# Designing a minibinder for an Enterococcus ArpU family regulator

The target is an ArpU family phage packaging/lysis transcriptional regulator from Enterococcus.

Target sequence: MLQFDYDKKQTQKNVKDFLRYGRKIRNMYQSSLSIRSSSNYSLAPSYGNGGHSDRVERAAMIRIEAQEEWKEIEAALNLMNDPNKTIIKQKFLSSDIPSDIECYMEMGLSSSAYYRLVPKALEEFAFCYRGGELVAWTY

Starting binder: MITPKELHEGAKEAWQIIEDIKKEGEKYIEENYSSKEAKEKALKELNKYVNEQKKGLIKGVQEALSQ

Folding the sequences together gives this model.
Amino acid sequence: MLQFDYDKKQTQKNVKDFLRYGRKIRNMYQSSLSIRSSSNYSLAPSYGNGGHSDRVERAAMIRIEAQEEWKEIEAALNLMNDPNKTIIKQKFLSSDIPSDIECYMEMGLSSSAYYRLVPKALEEFAFCYRGGELVAWTY
Amino acid sequence: MITPKELHEGAKEAWQIIEDIKKEGEKYIEENYSSKEAKEKALKELNKYVNEQKKGLIKGVQEALSQ
């Protein structure tokens, strides 16, 4: 059967799981910025020794990948509209995740409006991220 | 007329075209603008255009899904 639909609950789950990973990526990116800031002394050329060189190179590649992935998360957020954008940033990506009550009180939303919007915000993010990569298409 | 698979694949293709336009525009700006301020202004206009195209694509996909 051909339907122009998608699995909304699975899509919401995909986004939740991805954003848990995204908080991890944000922390790695913030650590990268902190290292850059503390590098006011000269950056000497790195000379690798066997095992340590491999570990340092792998860590550098992970940081580069985290920076690129964070750019994609930011690009997706820039496609979203408020209040959905704010919900994703505060409830799913902040370093100190607030309670639902704290979140909707700070946003000036009623609880009923907030709980209706959360699933929609997750779905909007899914469509805005990498062309719908997190959308659970049904076919 | 259009199948869900065709909609999904078409949306991915259109997204890639928009990304290619962004990358080509960024390359053009880097190669042809002389000052940091001129590059930043041109990049803001490019990003605005790219975001408008992506928003239109997303809206069109979502409208097709709700039919």

Every structure and outcome here is a computational prediction, and none comes from an assay.

## Helix 1 and the target's C-terminal tail

Q: If we introduce p.Pro4Leu, should we expect the binder to improve?

A: Yes, improvement is expected. In helix 1, the binder's Pro4 touches the target's Gln3, Phe4 and Tyr139. Leucine instead lies against Trp137, Thr138 and Tyr139, where its longer hydrophobic side chain probably covers the aromatic tail better. Leu4 joins the running best.

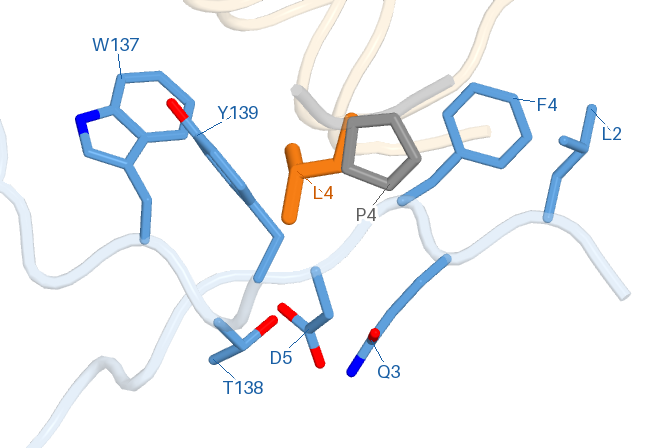
The p.Pro4Leu change near target Phe4 and Trp137 to Tyr139, with the old side chain gray, the new one orange and target residues blue. Only one of the repeated predictions is pictured each time, with dashes for its possible hydrogen bonds; a bond that most other predictions lack is treated as absent in the text.

Q: Does binding get worse or better with p.His8Arg?

A: Much worse, most likely. The binder's His8 rests against the target's Trp137 and Tyr139 and hydrogen-bonds to both. With arginine, no reliable binding arrangement emerges. A long, flexible cation may be a poor substitute for the compact ring.

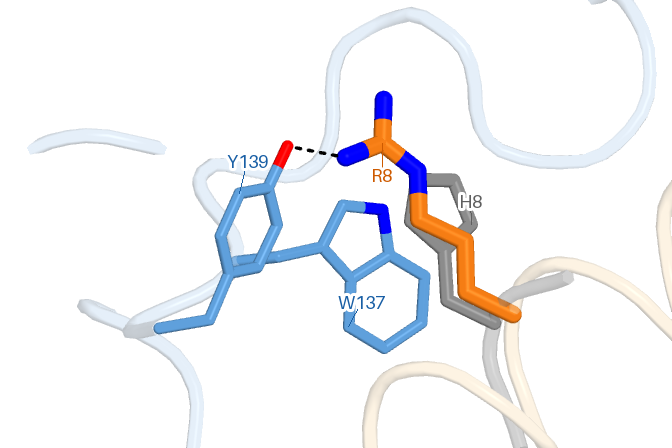
The p.His8Arg change with target Trp137 and Tyr139.

Q: Hypothetically, would p.His8Tyr make this binder worse or better?

A: Far worse, by prediction, with no trustworthy placement on the target. Tyrosine keeps a ring but is larger and carries its polar group farther out, so it probably cannot reproduce histidine's hydrogen bonds.

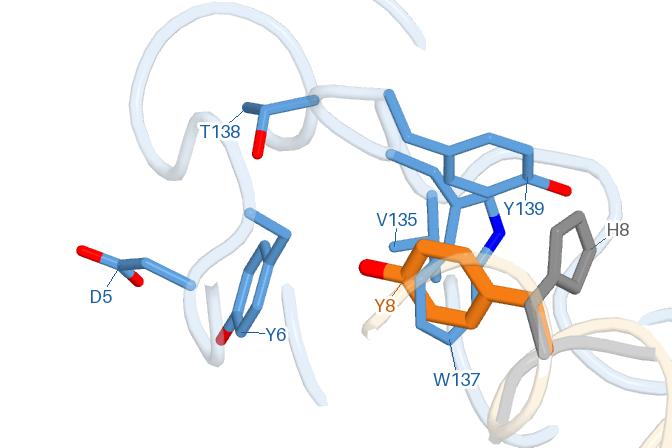
The p.His8Tyr variant laid onto the earlier design's pose, near target Tyr6, Trp137 and Tyr139.

## Helix 2 along the target's Phe127 and Leu79

Q: Would you expect p.Leu65Tyr to destabilise the complex?

A: Yes, severe destabilisation is predicted. Near the end of helix 2, the binder's Leu65 sits among the target's Tyr6, Phe127 and Trp137. The tyrosine variant cannot be placed with confidence, perhaps because its rigid ring is too bulky for this aromatic cluster.

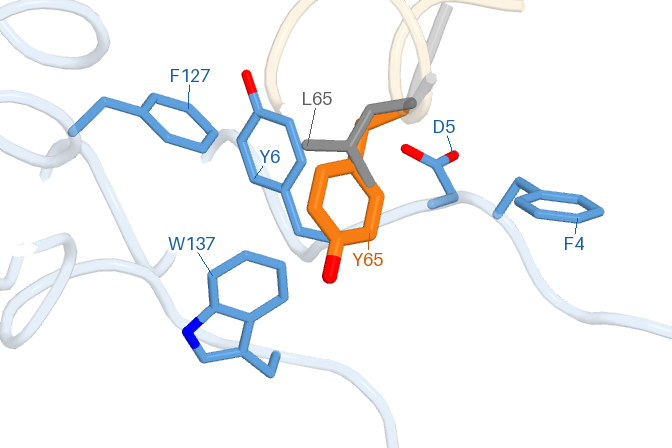
The p.Leu65Tyr variant laid onto the earlier design's pose, near target Tyr6, Phe127 and Trp137.

Q: Should we expect an improvement from p.Val61Ala?

A: No, expect a steep decline. The binder's Val61 only grazes the target's Phe127 and Trp137, and alanine makes no consistent contact. So small a loss hardly explains the result, though valine may also support neighbouring binder side chains.

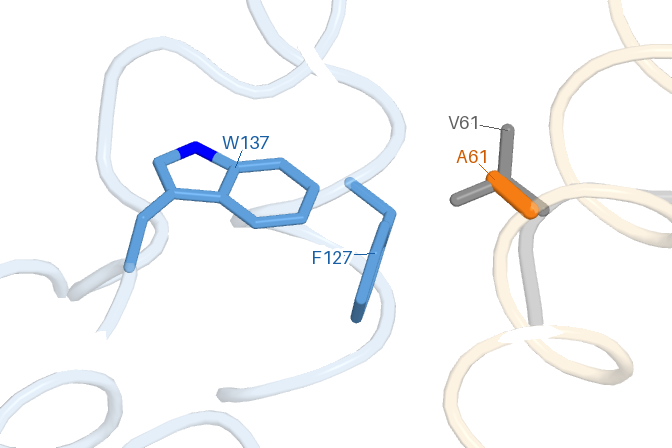
The p.Val61Ala change with target Phe127 and Trp137.

Q: Is binding worse or better with p.Lys54Glu?

A: Much worse, most likely. The binder's Lys54 leans on the target's Leu79, presumably through its hydrocarbon stem, and the glutamate variant has no dependable bound position. The shorter stem or reversed charge could be responsible, although no salt bridge is seen for the lysine.

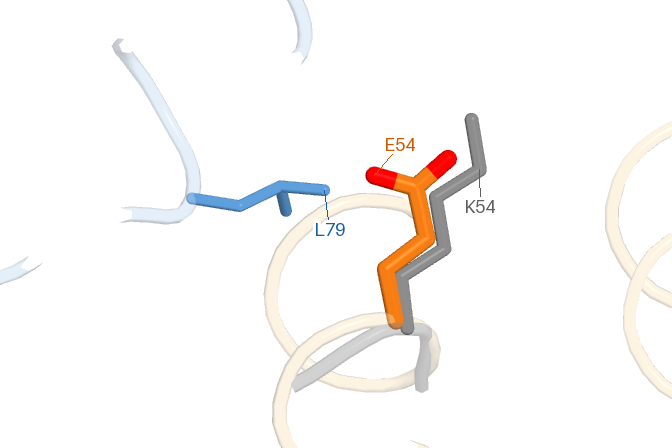
The p.Lys54Glu variant laid onto the earlier design's pose, with target Leu79.

Q: Would p.Gln62Leu make the binder worse or better?

A: Better, the prediction says. Glutamine and leucine at binder position 62 both touch the target's Phe127. The gain therefore seems to come from chemistry, with a hydrocarbon suiting the phenyl ring better than a polar amide. Leu62 is carried forward alongside Leu4.

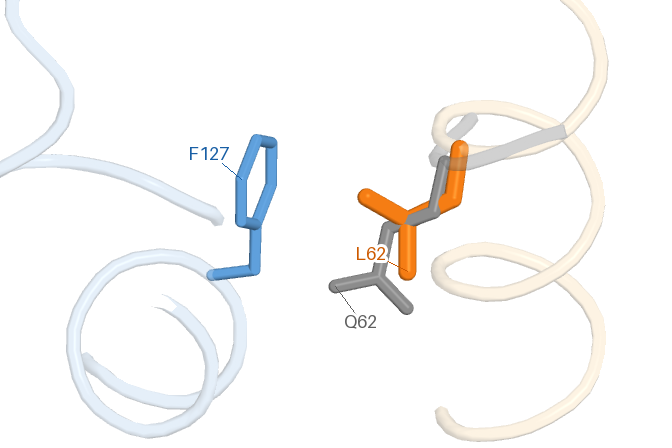
The p.Gln62Leu change with target Phe127.

Q: Would you expect p.Leu62Glu to destabilise the complex?

A: Yes, the complex is likely to be badly destabilised. Leucine's contact with the target's Phe127 gives way to an uncertain placement of the whole binder. Burying a carboxylate against a nonpolar ring is costly, which fits the preference for leucine over glutamine.

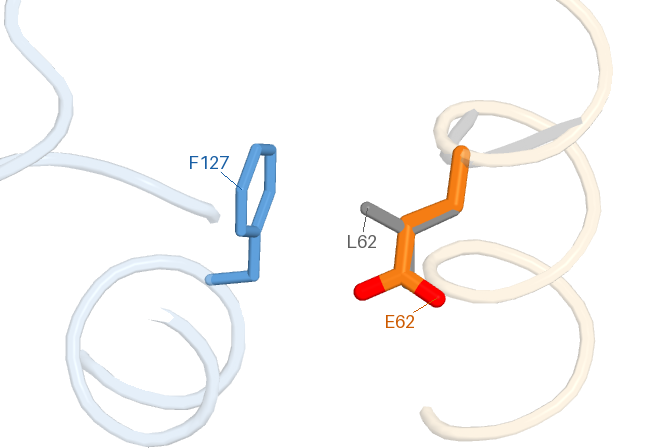
The p.Leu62Glu variant laid onto the earlier design's pose, with target Phe127.

Q: If we introduce p.Leu65Phe, should the binder improve?

A: No, a large decline is expected. No convincing complex replaces the one in which leucine meets the target's Tyr6, Phe127 and Trp137. Phenylalanine lacks tyrosine's hydroxyl yet also fares badly, suggesting that the ring itself fits poorly.

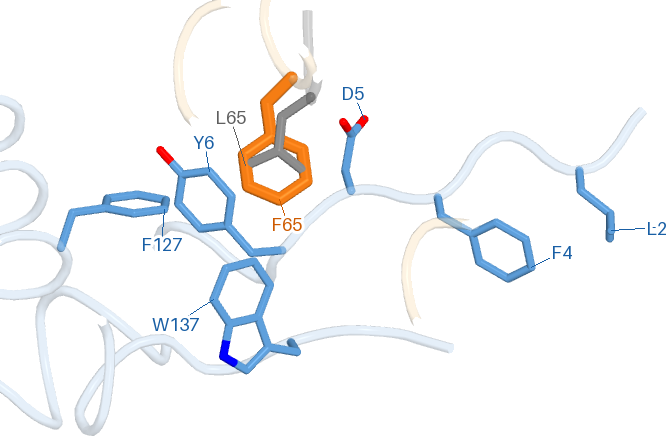
The p.Leu65Phe change near target Phe4, Tyr6, Phe127 and Trp137.

Q: Does binding get worse or better with p.Leu65Asp?

A: Far worse, most likely, and again the binder's placement is unresolved. Aspartate is small enough, but offers the target's aromatic cluster a charge in place of a hydrophobic surface. Position 65 appears sensitive to both shape and polarity.

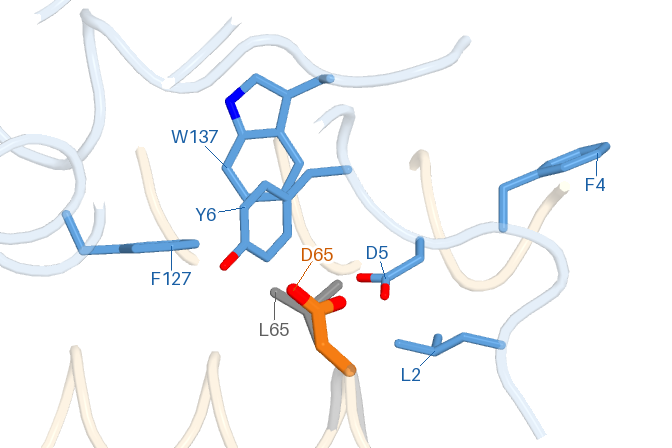
The p.Leu65Asp variant laid onto the earlier design's pose, near target Asp5, Tyr6, Phe127 and Trp137.

## Helix 1 along the target's Gly131 to Tyr139 stretch

Q: Hypothetically, would p.Ala11Met make this binder worse or better?

A: Better, by prediction. The binder's Ala11 makes no lasting contact, whereas methionine reaches the target's Phe127, Gly131, Gly132 and Trp137. Its flexible, nonpolar chain probably fills space between the rings and the glycines. The running best now carries Leu4, Met11 and Leu62.

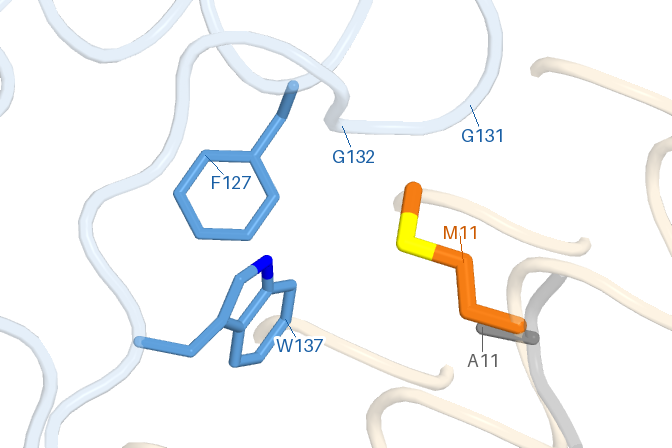
The p.Ala11Met change with target Phe127, Gly131, Gly132 and Trp137.

Q: With Met11 and Leu62 present, would you expect p.His8Arg to destabilise the complex?

A: Yes, the complex is likely destabilised, though less drastically than before. Arginine touches the target's Trp137 and Tyr139 but keeps only the hydrogen bond to Tyr139, and the binder's Met11 loses contact with Trp137. The intervening changes may hold the binder in place without making up for those losses.

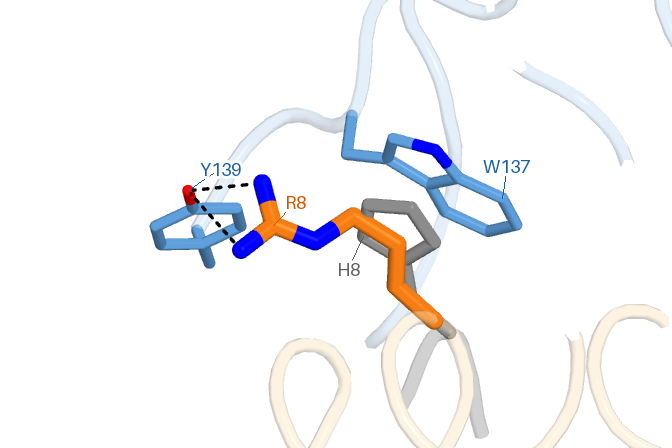
The p.His8Arg change with target Trp137 and Tyr139.

Q: Should we expect p.Lys5Arg to improve the binder?

A: No, expect no meaningful change. Both side chains at binder position 5 rest on the target's Tyr139, and either long, positively charged residue seems adequate. Lys5 stays.

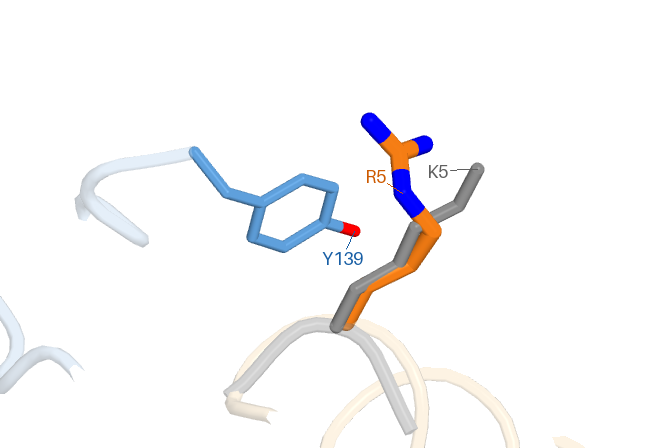
The p.Lys5Arg change with target Tyr139.

Q: Is binding worse or better with p.Leu4Phe?

A: Worse, most likely. Phenylalanine gives up leucine's contacts with the target's Trp137, Thr138 and Tyr139 and touches Asp5 instead. The binder's Val61 also loses the target's Phe127. The larger ring apparently does not fit where leucine does, so Leu4 remains.

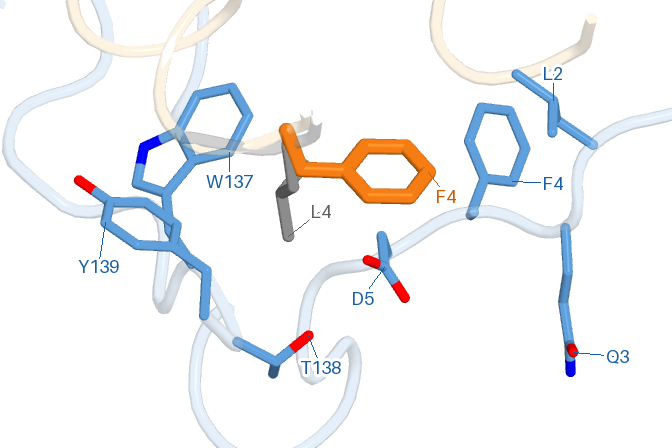
The p.Leu4Phe change near target Asp5, Trp137, Thr138 and Tyr139.

## Side chains facing the target's Leu79, Phe127 and Trp137

Q: Would p.Asn51Val make the binder worse or better?

A: Neither, according to the prediction. Asparagine and valine at this helix 2 position both touch the target's Leu79. Extra hydrophobicity brings no evident reward here, and Asn51 is kept.

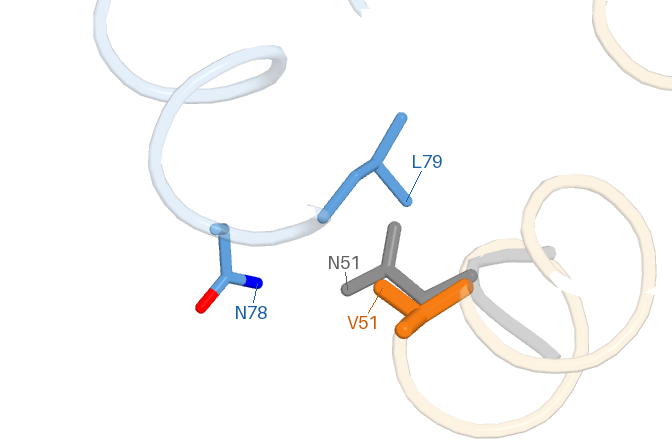
The p.Asn51Val change with target Asn78 and Leu79.

Q: Would you expect p.Leu62Ile to destabilise the complex?

A: No, stability likely stays about the same. Isoleucine keeps leucine's contact with the target's Phe127, although the binder's Val61 slips off that ring. Nonpolar character seems to matter more than exact branching, and Leu62 stays.

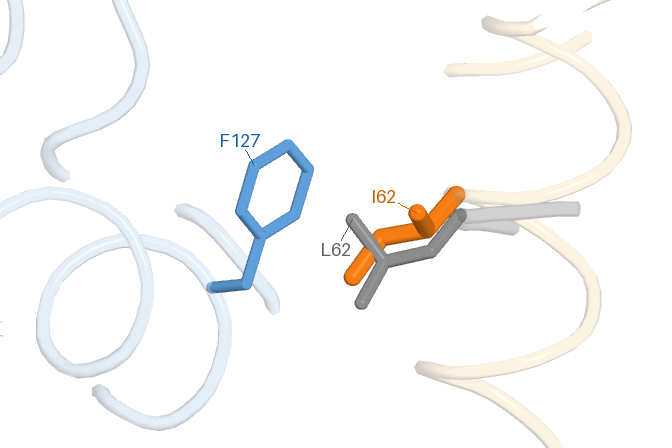
The p.Leu62Ile change with target Phe127.

Q: If we introduce p.His8Lys, should we expect the binder to improve?

A: No, expect a decline. Like arginine, lysine lies against the target's Trp137 and Tyr139 and hydrogen-bonds only to Tyr139. Both lose histidine's bond to Trp137, a plausible reason why both fall short.

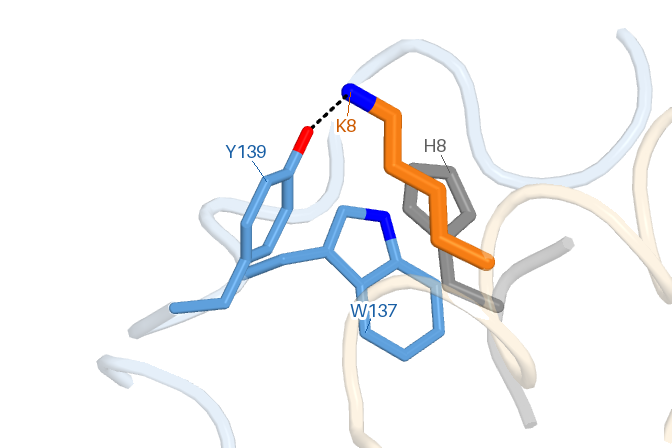
The p.His8Lys change with target Trp137 and Tyr139.

## What this target wants from a binder

The best design overall is p.Pro4Leu + p.Ala11Met + p.Gln62Leu. It is predicted to bind far better than the starting binder, with a confidently modelled interface.

Final binder: MITLKELHEGMKEAWQIIEDIKKEGEKYIEENYSSKEAKEKALKELNKYVNEQKKGLIKGVLEALSQ

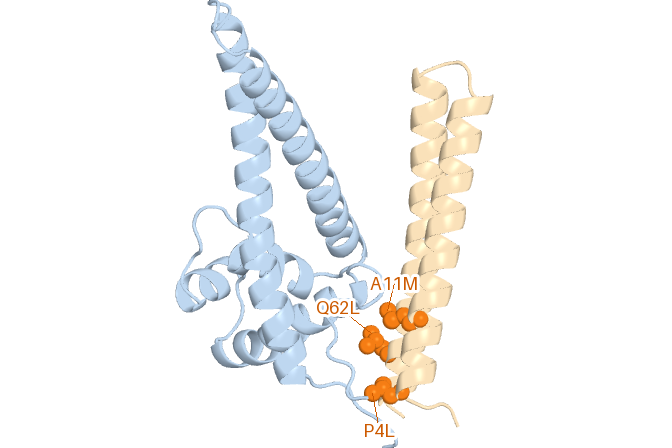
The final complex, with the target pale blue, the binder pale orange and the side chains that differ from the start as orange spheres.

The predictions favor nonpolar, nonaromatic side chains around the target's Phe127, Trp137 and Tyr139. On binder helix 1, that means leucine at 4 and methionine at 11. Between them, His8 is preferred to every replacement tried, probably because it hydrogen-bonds to both Trp137 and Tyr139. Position 5 accepts lysine or arginine.

On helix 2, they favor valine at 61, leucine or isoleucine at 62, and leucine at 65, all facing the target's Phe127. Beside the target's Leu79, lysine is preferred to glutamate at 54, while 51 accepts asparagine or valine.

The binder's Trp15, Lys55 and Ile58 also contact the target, and its Glu19 sits near the target's like-charged Glu72. None of these is varied, so their preferences remain unknown.

The predictions argue against the aromatic rings tried at binder positions 4, 8 and 65, long cations at 8, acidic side chains at 54, 62 and 65, and trimming Val61 to alanine.